# Fitting a helical minibinder to a phosphopantetheine-binding protein

A surface that mixes exposed hydrocarbon with charged groups poses a chemical problem: a partner must cover the greasy parts without stripping water from charges it cannot pair. The site on this phosphopantetheine-binding protein from Frankiaceae was such a surface, with aliphatic side chains beside a serine and several acids.

Target sequence: MTADDDQTSAVLTEINSLINEIVQKYGSPPVDVTMDTLFHSELELESIDLVTLGVMLAARYGDQVSMAEFLSDKDLADVIGLRVGQVVDYVVSRLDVATAVD

Starting minibinder, 81 residues: SISFEEAVERIKEAAAKADEKYKEEFKELVEKHRKALEEYFERNEKKFKEYIEELEKNPSIAEFLLWALKQIVKKVELENN

Modelled complex:
């Protein structure tokens, strides 16, 4: 878990940077997110903003990271309760799979 | 600025580039939930237009955008009771 903790921290840092690109576009002040930060209630981001984040993540990490696939089975309640850490963990899991396969 | 009707037509035509089924899915979403989508568009025209432009550049996001708009519709309709 220590190597995964380092990778988790690196991915969280990158996602924080990407989130700030989104919020700055809306004129909002910069944020410092944690694994527990809520997209909806704390960042005021809605489902459509997750499309932008998804495009950014695919560009950064490759197509094995698909927010569309990650969110495909989620409903409104899941989106309202979505934490940054869930996205970080998803990304890490896709990077681990890519490494294991070669 | 653009009208809601223009926005809908642009979304449908751009989505069709990925797959014709998405054109029909967007059409159905608008037919069933026009009031909610029009209300969201009026409040968020700039953001909505940016996503139309993104879909036009990258039709592969059609399914994801459809999902996102469905969640927006659910939220708007719950707020309106």
């Amino acid at each position: 878990m220590t190597a995964d903790d380092d990778q988790t921290s690196a991915v969280l840092t990158e996602i924080n940077s990407l989130i700030n690109e989104i919020v700055q576009k809306y004129g909002s002040p910069p944020v410092d997110v944690t694994m527990d930060t809520l997209f909806h209630s704390e960042l005021e981001l809605e489902s459509i903003d997750l499309v932008t984040l998804g495009v950014m993540l695919a560009a950064r990490y490759g197509d094995q990271v698909s927010m569309a696939e990650f969110l495909s089975d989620k409903d409104l309640a899941d989106v309202i309760g979505l934490r940054v850490g869930q996205v970080v963990d998803y990304v890490v899991s896709r990077l681990d799979v890519a490494t294991a396969v070669d | 600025s653009i009208s809601f009707e223009e926005a809908v037509e642009r979304i449908k035509e751009a989505a069709a580039k990925a797959d014709e089924k998405y054109k029909e899915e967007f059409k159905e979403l608008v037919e069933k939930h026009r009031k909610a989508l029009e209300e969201y568009f009026e409040r968020n025209e700039k953001k909505f237009k940016e996503y139309i432009e993104e879909l036009e550049k990258n039709p592969s996001i059609a399914e994801f955008l459809l999902w996102a708009l469905k969640q927006i519709v659910k939220k708007v309709e719950l707020e309106n009771n």

All structures and effects on binding were computed, not measured, and reflect a prediction model's assessment of the interface. Each trial mutated the best binder so far, called the parent.

## 1. Binder Leu69 and Gln71

Leucine 69 to methionine with glutamine 71 to tyrosine sharply decreased predicted affinity. In the parent's third helix, Gln71 lay against target Ser47 and hydrogen-bonded to the backbone of target Leu76, while Leu69 only grazed target Ile48. A bulky ring may have fitted poorly where the amide sat, but the variant could not be placed reliably.

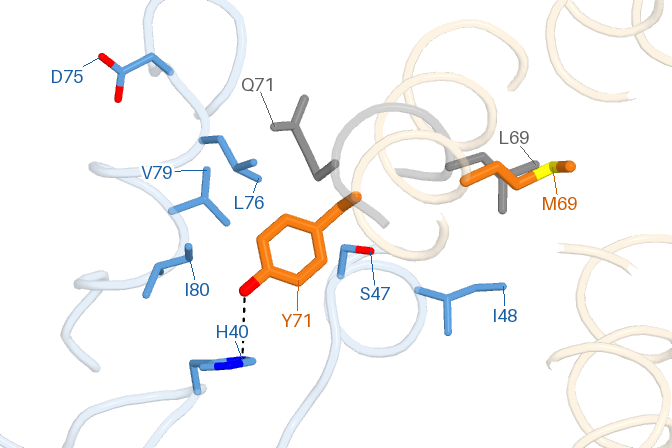
Glutamine 71 to tyrosine and leucine 69 to methionine (old side chains gray, new orange), with target His40, Ser47, Ile48 and Leu76 in blue. These views use one predicted model apiece and draw its polar contacts as dashes; the description keeps to bonds found in a majority of the models.

## 2. Binder Ile72 and Leu78

The calculation strongly disfavored isoleucine 72 to leucine with leucine 78 to alanine. Ile72 had rested on target Ile48, whereas Leu72 merely brushed target Glu46 and Ser47. Ala78 lost a faint contact with target Leu76, and a salt bridge and hydrogen bonds disappeared elsewhere. Moving the branch point at position 72 may have unsettled helix 3, although neither mutation was tested alone.

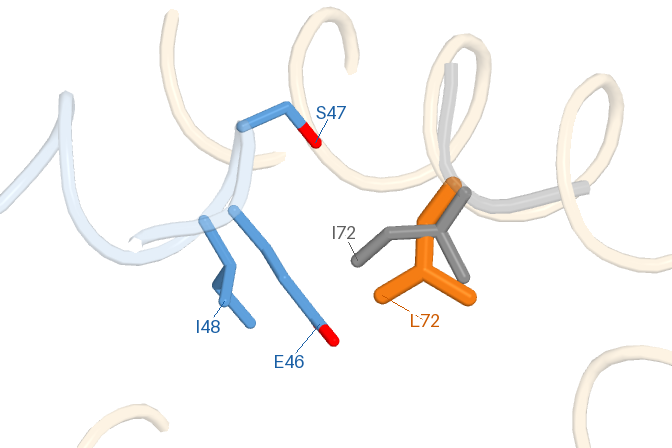
Isoleucine 72 to leucine, beside target Glu46, Ser47 and Ile48.

## 3. Binder Leu69 and Gln71

With leucine 69 to arginine and glutamine 71 to asparagine, computed binding fell steeply. No dependable bound structure emerged. The shorter amide may have failed to reach the backbone of target Leu76, or arginine may have brought unwelcome charge near target Ile48.

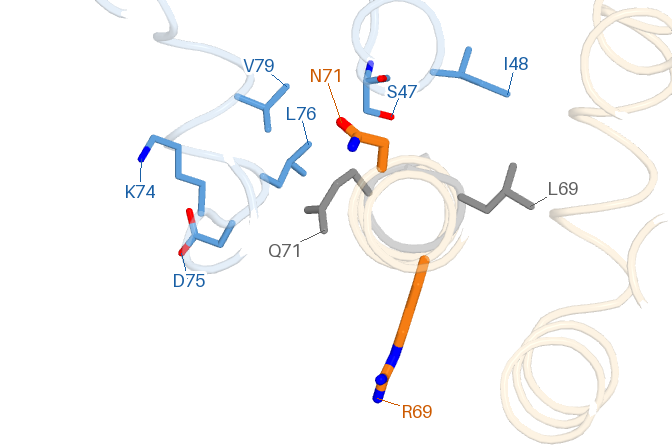
Glutamine 71 to asparagine and leucine 69 to arginine, overlaid on the parent's pose near target Ser47, Ile48 and Leu76.

## 4. Binder Trp67 and Lys75

Tryptophan 67 to arginine with lysine 75 to tyrosine made the design far less likely to bind, by the model. From helix 3, Trp67 had covered target Ser47, Leu71 and Val79 and hydrogen-bonded to the target backbone at Leu71 and Lys74. Lys75 had leaned on target His40 and Leu76. The variant's placement was uncertain, so loss of the broad indole ring was only a plausible cause.

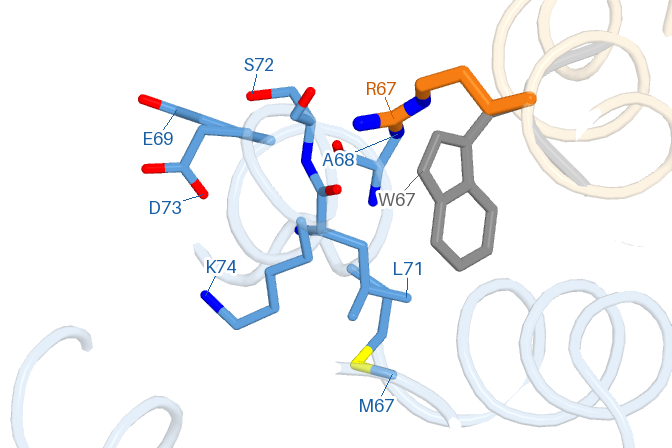
Tryptophan 67 to arginine, overlaid on the parent's pose near target Met67, Leu71 and Lys74.

## 5. Binder Tyr40 and Lys47

Changing tyrosine 40 to leucine and lysine 47 to arginine, both in helix 2, greatly decreased predicted affinity. Tyr40 had hydrogen-bonded to target Glu46, while Lys47 lay along target Tyr26 and formed salt bridges with target Glu46 and Asp49. Leucine lacks a hydroxyl and arginine spreads its charge differently, so either could have disturbed this network. The model gave no trustworthy arrangement to check.

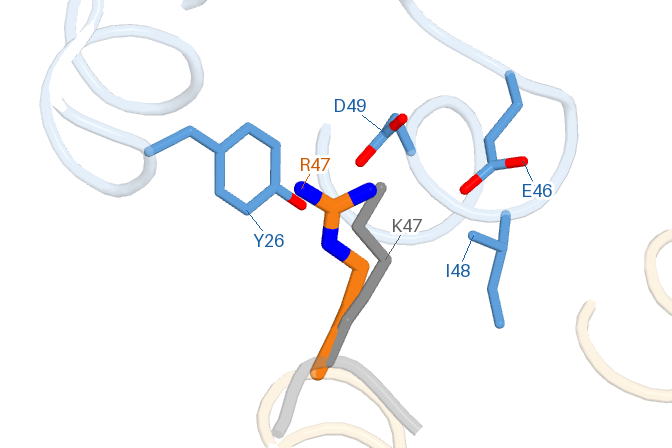
Lysine 47 to arginine, overlaid on the parent's pose among target Tyr26, Glu46, Ile48 and Asp49.

## 6. Binder Glu50 and Gln71

Glutamate 50 to tryptophan with glutamine 71 to arginine was heavily disfavored by the calculation. The pair removed the acid that bridged to target Lys25 and the amide that reached the backbone of target Leu76. The new contacts were unresolved, and the effect of replacing Gln71 again could not be separated from its companion mutation.

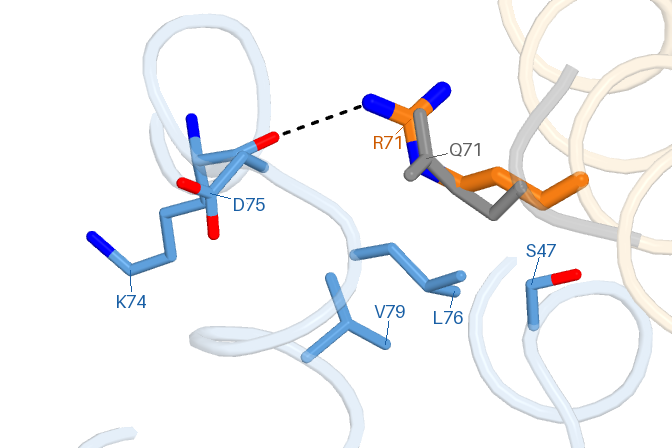
Glutamine 71 to arginine, near target Ser47, Leu76 and Val79.

## 7. Binder Glu54

Glutamate 54 to leucine increased predicted affinity. The glutamate, in helix 2, had scarcely reached target Val55, but leucine settled against it, and binder Tyr51 gained a hydrogen bond to target Asp49. Hydrocarbon probably suited the valine better than a carboxylate, which is costly to remove from water. This variant became the parent.

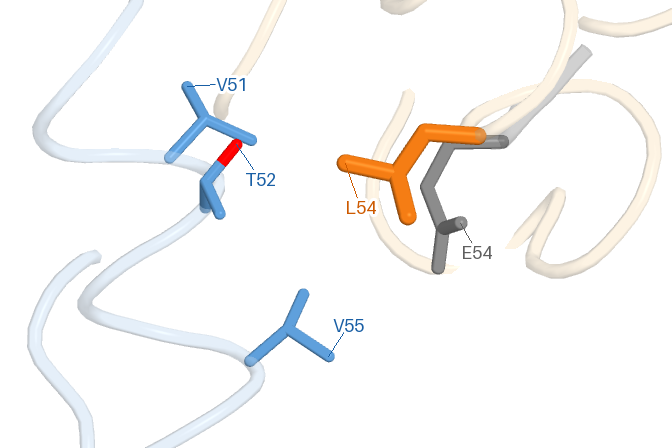
Glutamate 54 to leucine, beside target Val51, Thr52 and Val55.

## 8. Binder Trp67 and Lys74

After tryptophan 67 to histidine and lysine 74 to methionine, computed binding dropped sharply. Trp67 had spanned target Ser47, Leu71 and Val79, and binder Lys74 had rested on target Leu76. The smaller, more polar histidine may have covered too little, but the mutations came together and their geometry remained uncertain.

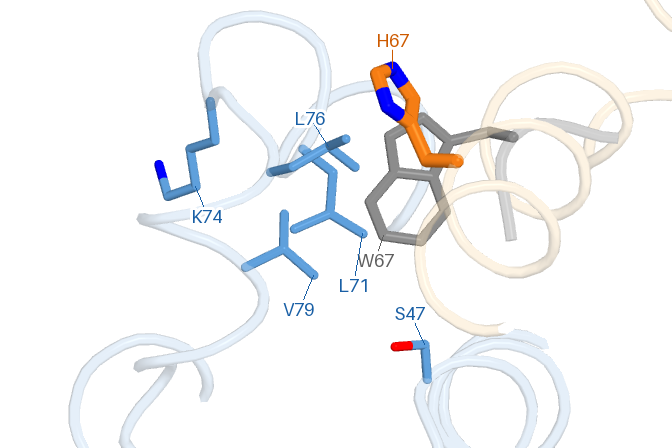
Tryptophan 67 to histidine, among target Ser47, Leu71, Lys74 and Val79.

## 9. Binder Leu65

Leucine 65 to valine left the design less likely to bind, by the model. Leucine had reached from helix 3 to target Ile48, while the shorter valine only skimmed target Val51. A new contact between binder Ile61 and target Val55 apparently did not make up the loss.

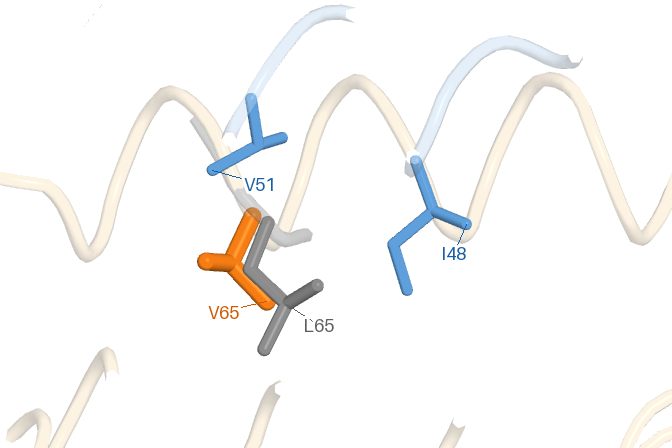
Leucine 65 to valine, with target Ile48 and Val51.

## 10. Binder Ile72

On mutation of isoleucine 72 to glycine, computed binding went down. Contact with target Ile48 gave way to a glancing approach to target Ser47. Binder Lys47 lost its salt bridge to target Glu46, though it gained a hydrogen bond to the backbone of target Glu44. Both the missing side chain and glycine's poor helix propensity could have contributed.

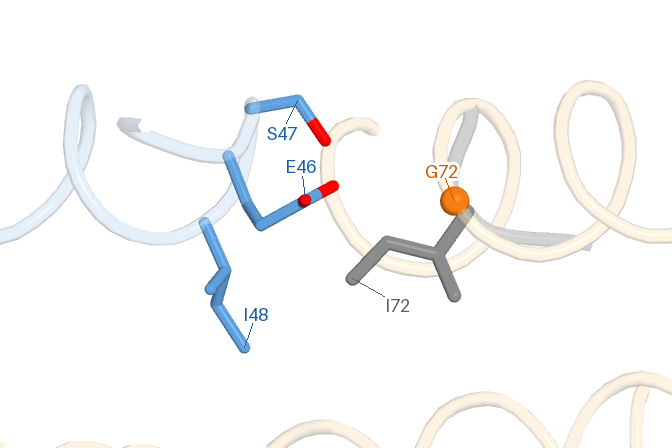
Isoleucine 72 to glycine, beside target Glu46, Ser47 and Ile48.

## 11. Binder Tyr40 and Ile72

Tyrosine 40 to tryptophan with isoleucine 72 to glycine decreased predicted affinity. Trp40 lay against target Glu46 and Ile48 but lacked tyrosine's hydrogen bond to the acid, and Gly72 again gave up target Ile48. Neither the larger ring nor a new salt bridge from binder Lys75 to target Glu46 appeared to offset the glycine.

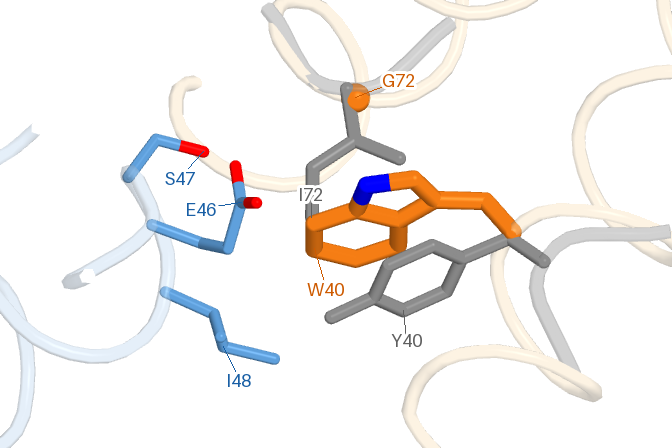
Tyrosine 40 to tryptophan and isoleucine 72 to glycine, around target Glu46, Ser47 and Ile48.

## 12. Binder Tyr51 and Leu65

Tyrosine 51 to leucine with leucine 65 to valine was favored by the calculation. From helix 2, Tyr51 had hydrogen-bonded to target Asp49, Thr52 and the Ile48 backbone. Leu51 instead made nonpolar contact with target Ile48 and Val51, and binder Tyr40 also reached that isoleucine. Val65 again only grazed target Val51.

Because Val65 alone had been disfavored in the same parent, the gain traced to Leu51. Close hydrocarbon fit was perhaps worth more than hydrogen bonds that water could also supply. Both mutations were carried forward.

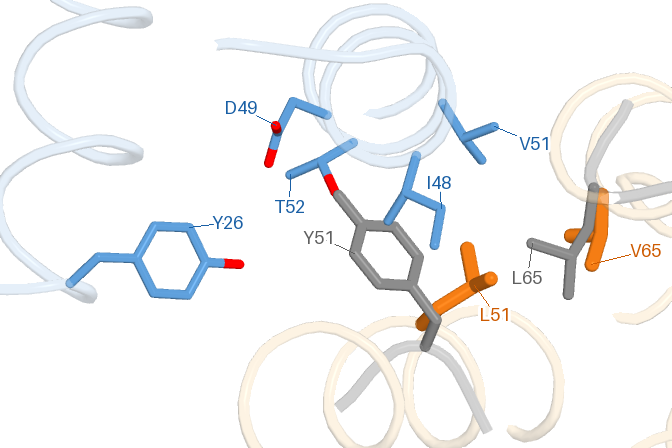
Tyrosine 51 to leucine and leucine 65 to valine, with target Ile48, Asp49, Val51 and Thr52.

## 13. Binder Lys46

Lysine 46 to aspartate left computed binding essentially unchanged. The lysine, in helix 2, had hydrogen-bonded to the backbone of target Lys25, whereas aspartate made no lasting contact. That bond seemed to contribute little, and the parent was retained.

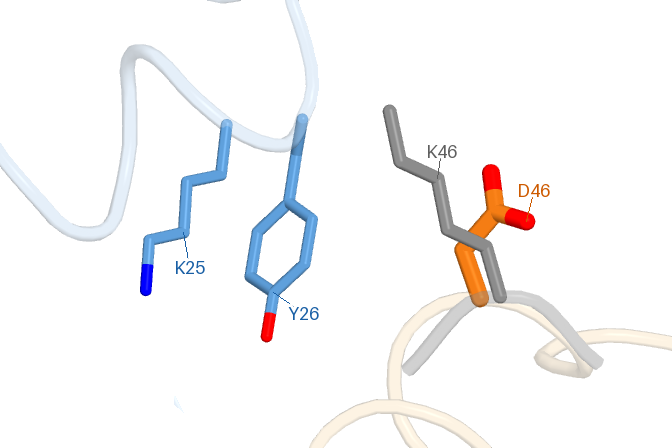
Lysine 46 to aspartate, near target Lys25 and Tyr26.

## 14. Binder Lys46 and Ile72

With lysine 46 to serine and isoleucine 72 to valine, predicted affinity stayed about level. Ser46 let go of target Lys25, while Val72 lost target Glu46 but kept target Ile48. Valine shares isoleucine's beta branch, which may explain why it was tolerated when the leucine and glycine variants were not. Neither mutation was kept.

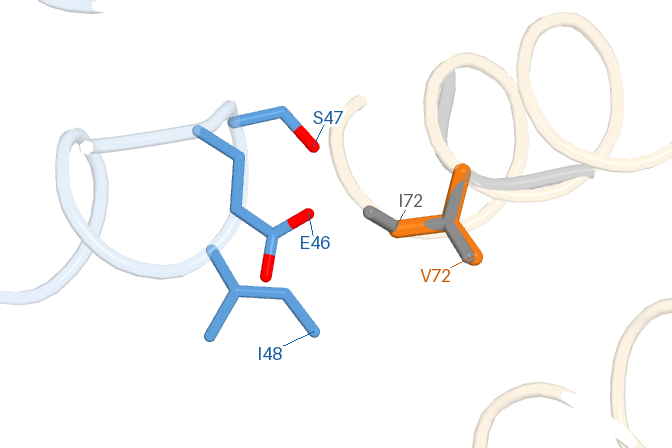
Isoleucine 72 to valine, beside target Glu46, Ser47 and Ile48.

## 15. Binder Glu50 and Lys75

Glutamate 50 to valine with lysine 75 to leucine sent computed binding up. Glu50 by then hardly met target Lys25 and Tyr26, but Val50 nestled against both. Leu75 exchanged lysine's hydrogen bond to target His40 and salt bridge to target Glu46 for close contact with those residues and target Ile80. Binder Phe48 took over from Ile72 against target Ile48. Added nonpolar coverage probably helped, though neither mutation could be credited alone. Both entered the parent.

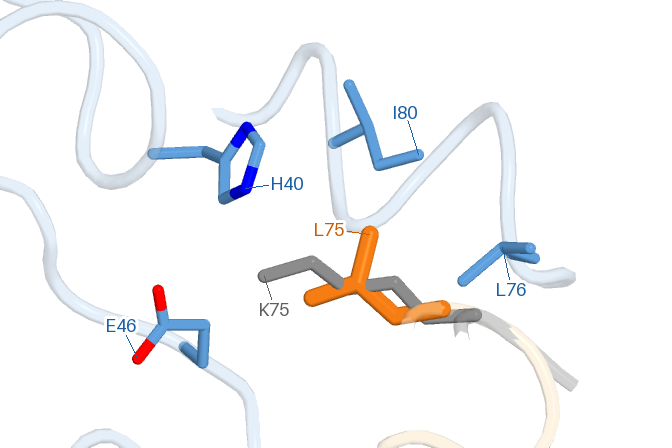
Lysine 75 to leucine, among target His40, Glu46, Leu76 and Ile80.

## 16. Binder Phe64

Phenylalanine 64 to aspartate left the design about as likely to bind, by the model. The ring, in helix 3, had touched target Leu50, Val51, Met67, Ala68 and Leu71. Aspartate kept only target Val51, which binder Trp67 now also reached. The contacts did not explain why so drastic a change was tolerated. Phe64 was retained.

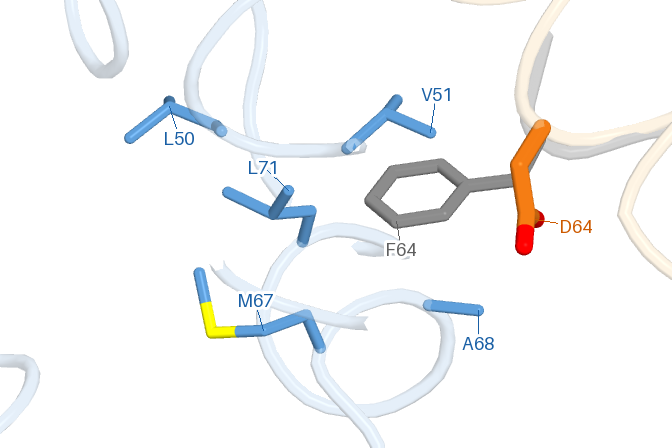
Phenylalanine 64 to aspartate, with target Leu50, Val51, Met67, Ala68 and Leu71.

## What the target asked of a binder

The best design came from trial 15 and differed from the start by Val50, Leu51, Leu54, Val65 and Leu75. The calculation favored it by a wide margin over the start and modelled its interface with confidence.

Final sequence: SISFEEAVERIKEAAAKADEKYKEEFKELVEKHRKALEEYFERNEKKFKVLIELLEKNPSIAEFVLWALKQIVKLVELENN

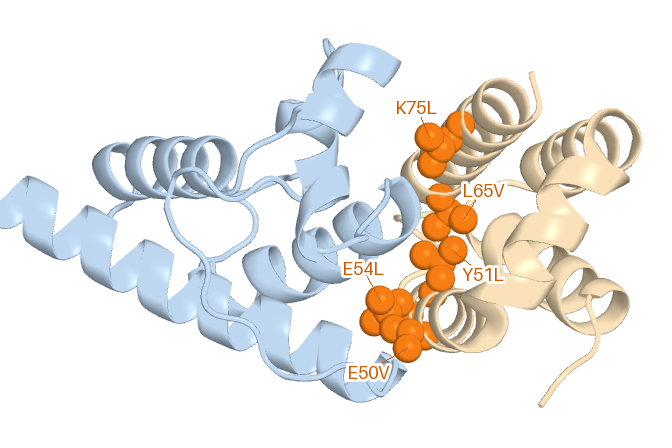
The whole final complex, with the target pale blue, the binder pale orange and side chains that differ from the start as orange spheres.

The predictions most clearly favored leucine at binder positions 51 and 54, facing the target's Ile48, Val51 and Val55. They also favored aliphatic Val50 and Leu75, as a pair, over charged residues. Position 72 appeared to prefer a beta-branched side chain, and Val65 was carried along despite being disfavored alone.

Around these, the favored designs kept Tyr40 and Lys47 against the target's acids, Trp67 across target Leu71 and Val79, and Gln71 beside target Ser47. The predictions argued against replacing these residues, although only through paired mutations, and against glycine at position 72. Positions 46 and 64 tolerated the substitutions tried. Overall, the model preferred compact hydrocarbon over the target's nonpolar surface, with polar partners preserved for target Glu46 and Asp49.